# Editing a minibinder against MntR

A lone arginine stood among the glutamates at this helical site on MntR, a helix-turn-helix transcriptional regulator. The site also offered nonpolar and aromatic side chains for a binder to rest against.

Target sequence: MPTPSMEDHIEQIYLLIANKGYARVSDIAEALSVLPSSVTKMVQKLDKDGYLVYEKYRGLTLTPKGEKLGKRLVQRHELLEQFLRMIGVDEERIYNDVEGIEHHLSWNSIDRIADLVQVMEENPDIVKKLEASKTQHNL

Starting binder, 94 residues: SEIEREARREARVLIKKYGLEGNESDVVELYRIILNGKPNPYSKYQMRESLERLSKASKEFGPIAEEILAALRKHLNPSQFKAFSEVVEDVLAQ

The predicted pose of the binder on its target:
Amino acid sequence: MPTPSMEDHIEQIYLLIANKGYARVSDIAEALSVLPSSVTKMVQKLDKDGYLVYEKYRGLTLTPKGEKLGKRLVQRHELLEQFLRMIGVDEERIYNDVEGIEHHLSWNSIDRIADLVQVMEENPDIVKKLEASKTQHNL
Amino acid sequence: SEIEREARREARVLIKKYGLEGNESDVVELYRIILNGKPNPYSKYQMRESLERLSKASKEFGPIAEEILAALRKHLNPSQFKAFSEVVEDVLAQ
Repeated sequence: MPTPSMEDHIEQIYLLIANKGYARVSDIAEALSVLPSSVTKMVQKLDKDGYLVYEKYRGLTLTPKGEKLGKRLVQRHELLEQFLRMIGVDEERIYNDVEGIEHHLSWNSIDRIADLVQVMEENPDIVKKLEASKTQHNL
Repeated sequence: SEIEREARREARVLIKKYGLEGNESDVVELYRIILNGKPNPYSKYQMRESLERLSKASKEFGPIAEEILAALRKHLNPSQFKAFSEVVEDVLAQ
């Protein structure tokens, strides 16, 4: 099972490729605020584990396994953003809140959140009731 | 939710102007991203995906993209504008 650090790297590589068409060690290091040498070690591990193909000095590509995981991780992030938005979390907080929790939920929990989001989409009155009932709990 | 209300308000203007009722969620997403004003890998990815769907759905994507660039300029500082406008220009170049 990929660690949070492995997930972060695959997720960023997927996004970089989607956004720029390629992913380089320096781009990943900047995105994750880590040393390039740390990225190189992780990329070599991910290559060994079959998530990507790494060619030193040229950049890297995701394998079908890596692309599948990367897409799943991006979809998880988007789901959690949608969930937090629908329950009324302030838009300015959503990105950081998702970043803080997304690696610490089981896929079973993610699946149940996806079910809940679908029910809420099909029943917009629930979202309206949540908006109307917002309370400062001071927990 | 203030951002959500404003995004829907601005999106309705663009949707009506260009007949984009079939892509309401894409237009709303674009304005939500613009009003939030935080360029990061996810917001850029989400902007690209929405713009690409609009590009495929509309014969008038050029004028639509100019409206999005105008909205970026209206709401964002120069650094934020540069980051998001690169996404718009990339989709236009396709």

Every structure and effect described here was computed rather than measured.

Initially, the binder's third helix laid Pro41, Tyr42 and Tyr45 around target Leu15. From its first two helices, Ile3 and Asn36 touched target Glu91, while Arg32 leaned on that lone arginine, Arg85. Each variant was made by editing the working design, the best binder so far.

## 1. P41Y+Y42W+K44Q

In predicted binding, the P41Y+Y42W+K44Q variant was impaired. Binder Pro41 had touched target Leu15, and Tyr42 had hydrogen-bonded to target Glu11, while Lys44 was peripheral. No reliable pose emerged, so crowding by the larger rings is only a possibility.

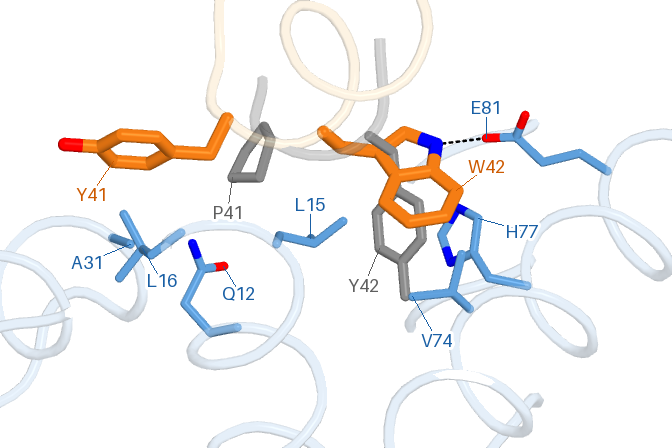
Y42W and P41Y near target Leu15, Ala31 and His77, with old side chains gray, new ones orange and target residues blue. The close-ups each come from a single predicted structure, whose polar contacts are dashed; the discussion ignores those that don't recur across predictions.

## 2. E4Q+R32H+Y45F

Given E4Q+R32H+Y45F, the variant was expected to roughly equal the working design in binding. Binder Phe45 kept tyrosine's packing against target Tyr14, Leu15, Ala18 and Val74, suggesting that the hydroxyl was dispensable. Binder His32 still met target Arg85, which Gln4 only grazed. The edits were not kept.

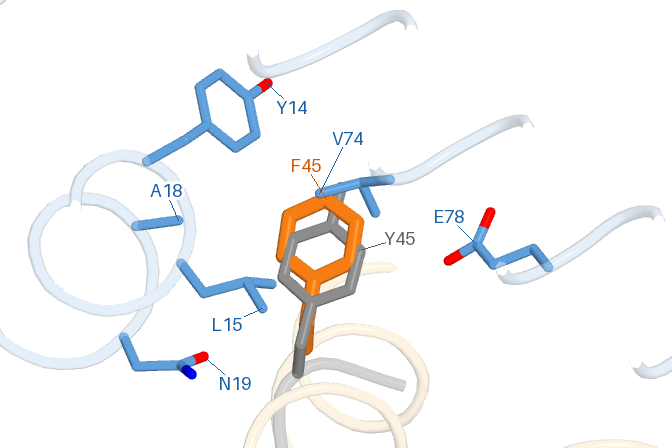
Y45F among target Tyr14, Leu15, Ala18 and Val74.

## 3. N40Y+Y42N

After N40Y+Y42N, the binder showed a large loss in predicted affinity. Its loop residue Asn40 and helical Tyr42 had both touched target Tyr95, and the variant could not be placed with confidence. Asparagine at 42 was probably too short to reach target Glu11 and His77 as tyrosine had.

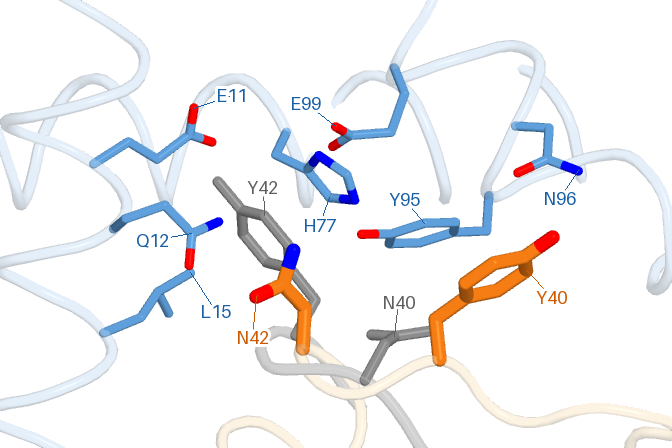
Y42N and N40Y overlaid on the earlier pose, near target Glu11, His77 and Tyr95.

## 4. E4D+Y42E

For modelled binding, E4D+Y42E was very harmful. No dependable pose was found, but glutamate at binder position 42 would replace a well-packed ring with negative charge near target Glu11, plausibly causing repulsion.

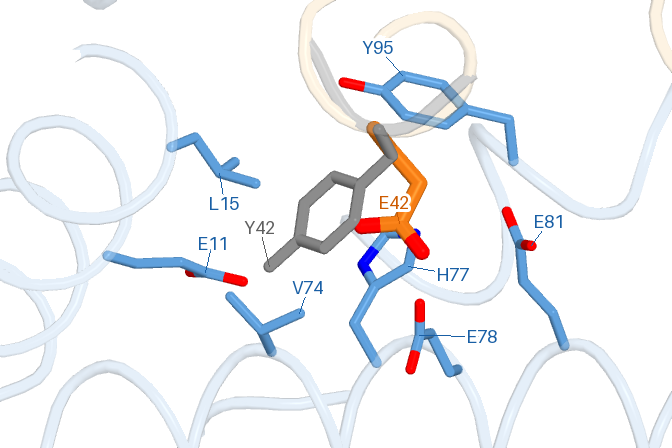
Y42E overlaid on the earlier pose, near target Glu11, His77 and Glu78.

## 5. Y42T+Y45F+Q46M

With Y42T+Y45F+Q46M, the binder was predicted to grip the target far worse. Its placement was uncertain. Since binder Phe45 had been tolerated in variant 2 and Gln46 had made little contact, the small, branched Thr42 was the likeliest cause.

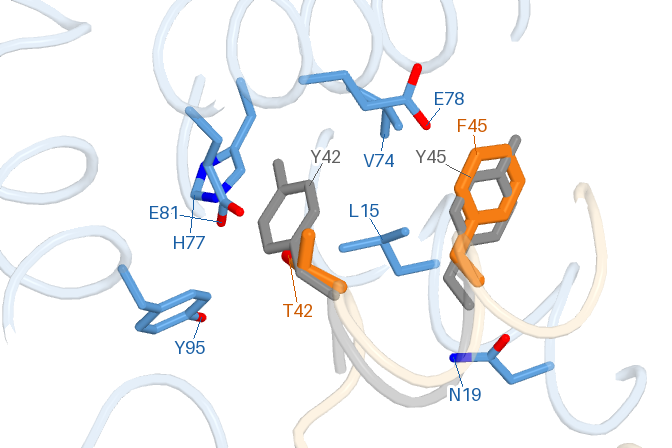
Y45F and Y42T near target Leu15, Val74 and His77.

## 6. N36K+E49R

When it came to N36K+E49R, predicted binding got better. On the binder's second helix, Lys36 added a salt bridge to target Glu91, which asparagine had merely touched. On its third, Arg49 paired with target Glu78, where glutamate had made no lasting contact.

Both edits put positive charge opposite acidic residues, so either could explain the gain, which came despite lost packing on target Tyr95. This became the working design.

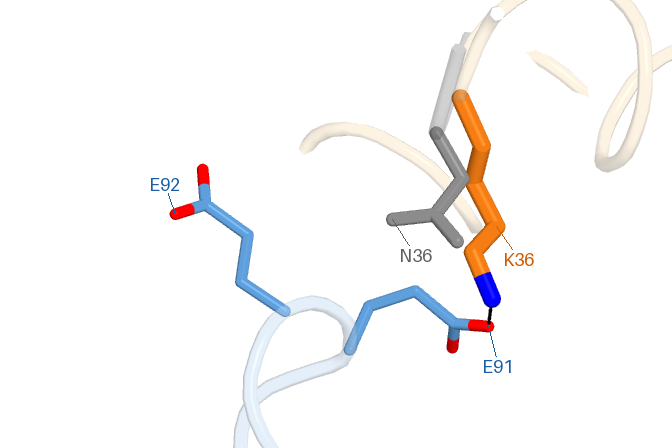
N36K beside target Glu91 and Glu92.

## 7. Y42F+K44M

In computed binding, the Y42F+K44M variant was improved. Binder Phe42 gave up the hydrogen bond to target Glu11 but stayed against Leu15 and His77, and now also touched Glu78, Glu81 and Tyr95. Binder Met44, like lysine, only brushed target Asn19.

Elsewhere, binder Pro41 gained packing on target Leu16 and Ala31, and binder Arg32 bridged to target Glu91, suggesting that the interface had settled differently. Both edits were carried forward.

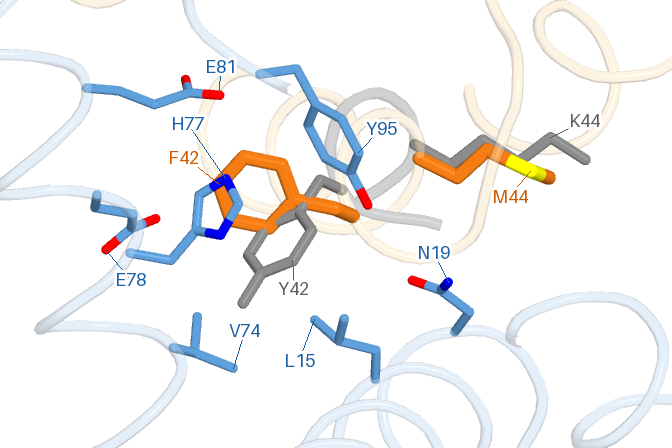
Y42F and K44M with target Leu15, Asn19, His77 and Tyr95.

## 8. S1K+E4A+R49H

Given S1K+E4A+R49H, the variant was expected to fall far short of the working design in binding. Binder His49 lost the salt bridge to target Glu78, and Lys1 approached the like-charged target Lys134. Either may have outweighed any relief from removing binder Glu4 from beside target Glu91.

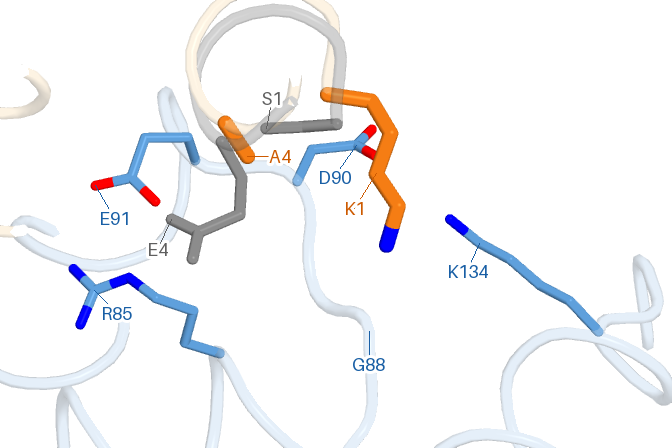
S1K and E4A near target Arg85, Glu91 and Lys134.

## 9. M44L+R49Y

After M44L+R49Y, predicted affinity dropped sharply. Binder Leu44 stayed peripheral, but Tyr49 lost the bridge to target Glu78, and Pro41 slipped off target Leu16 and Ala31. Together with variant 8, this suggested that arginine's reach and charge mattered at 49.

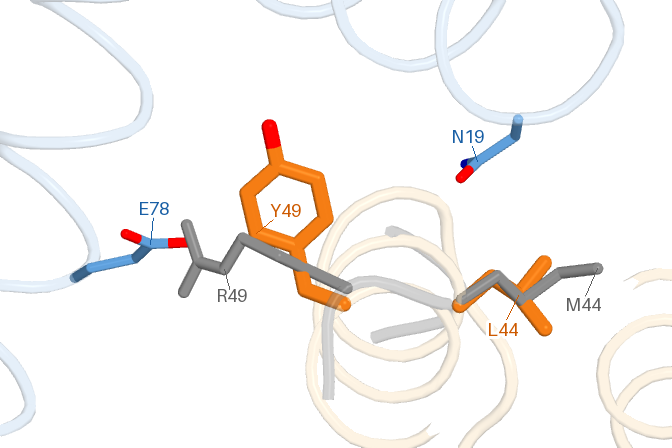
M44L and R49Y with target Asn19 and Glu78.

## 10. E4D+Y45E

For predicted binding, E4D+Y45E was severely damaging. Binder Tyr45 had covered target Tyr14, Leu15, Ala18 and Val74. The variant had no trustworthy pose, but burying a carboxylate on that largely nonpolar patch would probably be costly.

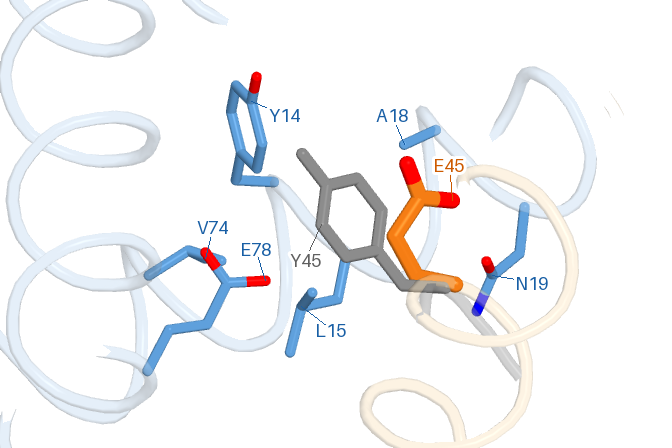
Y45E overlaid on the earlier pose, among target Tyr14, Leu15, Ala18 and Val74.

## 11. K36L+F42R+Q46S

With K36L+F42R+Q46S, the binder's modelled grip was about the same. Its Arg42 kept phenylalanine's packing on target Leu15 and His77, adding a hydrogen bond to His77 and salt bridges to Glu11 and Glu99. Binder Leu36 forfeited the bridge to target Glu91, while Ser46 remained marginal. Gains and losses may have cancelled, and the working design stood.

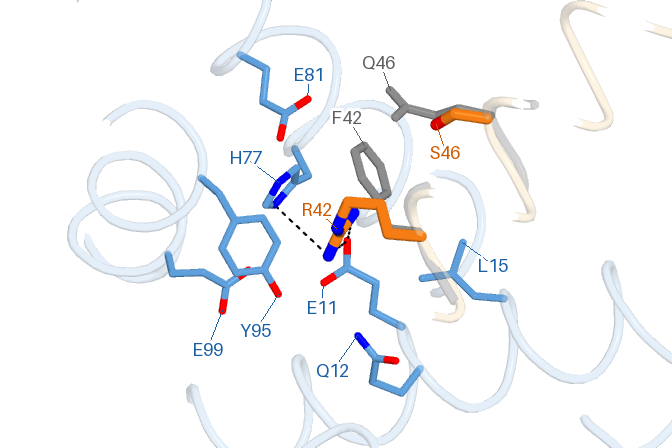
F42R and Q46S near target Glu11, His77, Glu81 and Glu99.

## 12. F42R+L72M+E89D

As for F42R+L72M+E89D, computed binding got better. Binder Arg42 again bridged to target Glu11, hydrogen-bonded to His77 and lay against Leu15, this time with binder Lys36 retained. Arginine's long stem can pack as a ring does, while its tip pairs with an acid.

Binder positions 72 and 89, in the fourth and fifth helices, had no persistent target contact before or after. F42R was therefore the likeliest contributor, though it was not isolated. All three edits entered the working design.

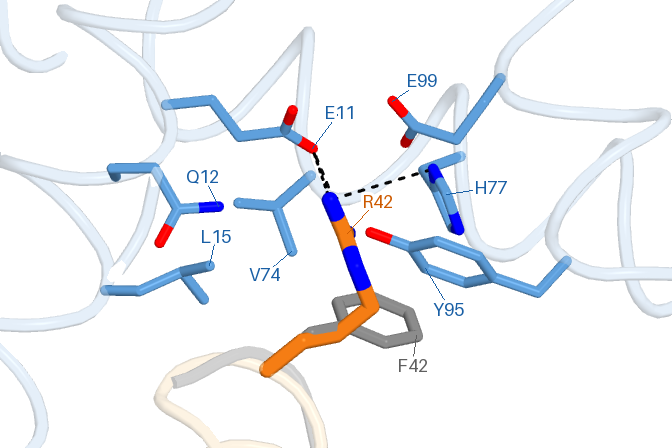
F42R among target Glu11, Leu15 and His77.

## 13. R32E+R42S

In predicted binding, the R32E+R42S variant was greatly impaired. No convincing pose remained. Binder Ser42 presumably could not reach target Glu11, and Glu32, though complementary to target Arg85, would also lie near the target's acidic Glu91.

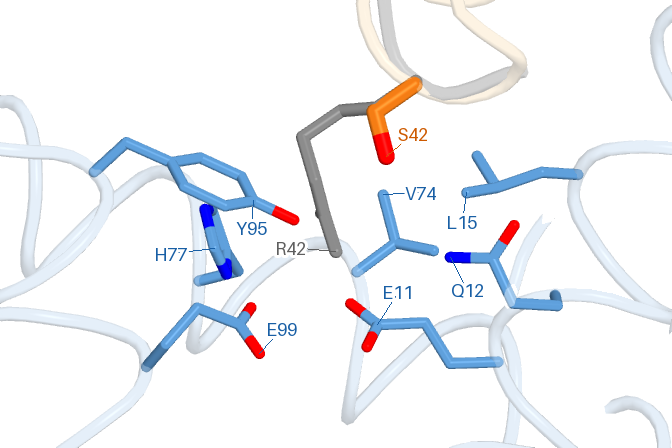
R42S overlaid on the earlier pose, near target Glu11, Leu15 and His77.

## 14. I3Q+R32K

Given I3Q+R32K, the variant was expected to bind far more weakly than the working design. Binder Gln3 lost isoleucine's contact with target Glu91. Binder Lys32 kept a positive charge near target Arg85 without arginine's packing on Arg85 and Glu91, and a salt bridge from binder Glu4 to target Arg85 also disappeared. Conserving charge was apparently not enough.

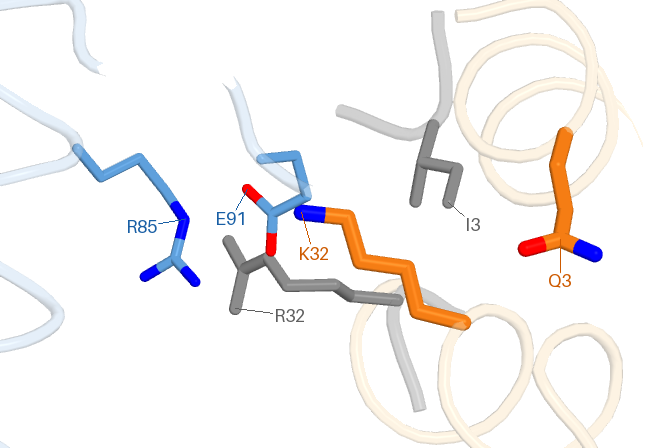
R32K and I3Q beside target Arg85 and Glu91.

## 15. S1H+I3H

After S1H+I3H, the binder showed a loss in computed affinity. Its His1 only skimmed target Glu92, His3 lost the packing on target Glu91, and Glu4 again parted from target Arg85. Isoleucine at 3 may have helped seat the first helix.

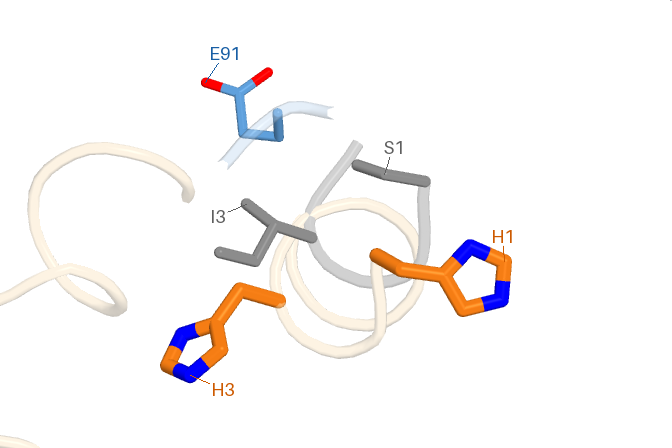
S1H and I3H near target Glu91.

## 16. R32F+M44V+Q46E

For modelled binding, R32F+M44V+Q46E was very harmful. Binder Phe32 still lay against target Arg85 and Glu91, and Val44 met target Asn19. However, binder Glu46 brought negative charge beside target Glu78 and Glu81. That repulsion may have contributed, as may the broken bridge from binder Glu4 to target Arg85 and the lost packing of binder Ile3 and Lys36 on target Glu91.

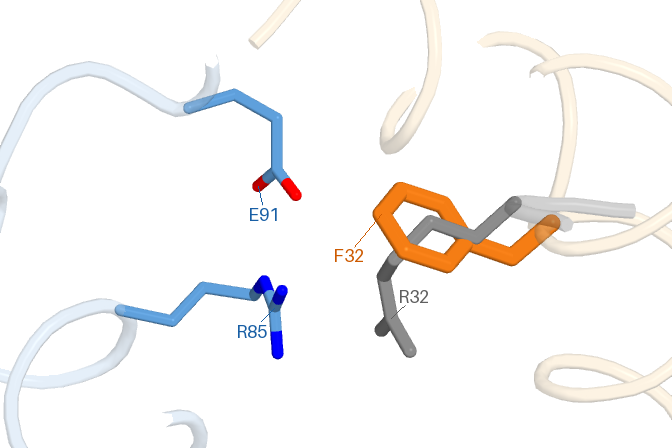
R32F beside target Arg85 and Glu91.

## What this target wants from a binder

Variant 12 was the best design, with far better predicted binding than the start. It carried N36K+Y42R+K44M+E49R+L72M+E89D.

Final sequence: SEIEREARREARVLIKKYGLEGNESDVVELYRIILKGKPNPRSMYQMRRSLERLSKASKEFGPIAEEILAAMRKHLNPSQFKAFSEVVDDVLAQ

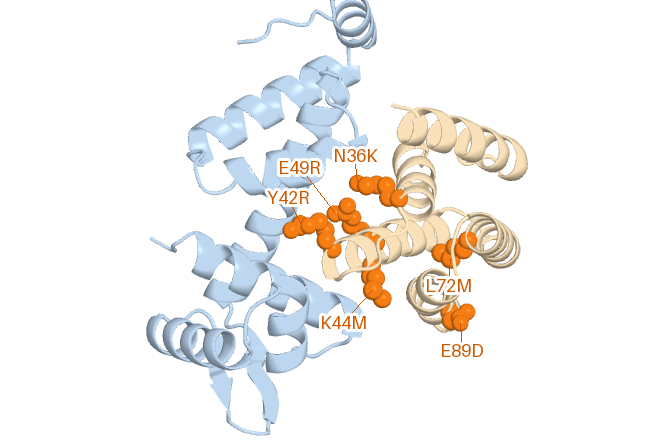
The final complex, with the target pale blue, the binder pale orange and side chains that differ from the start as orange spheres.

The predictions favored nonpolar packing flanked by long, positively charged side chains, although every variant combined edits, so individual roles remain inferences. On the binder's third helix, they favored Pro41 and an aromatic ring at 45 around target Leu15, with Arg49 reaching target Glu78. Binder position 42 did best as arginine, which both packed on target His77 and paired with Glu11, though phenylalanine and tyrosine also fitted. Around target Arg85 and Glu91, the favored binder residues were Ile3 and Arg32 for packing, and Glu4 and Lys36 for salt bridges.

The predictions disfavored variants with short polar residues or tryptophan at binder position 42, acids at 42, 45 or 46, or replacements for Ile3 or Arg49.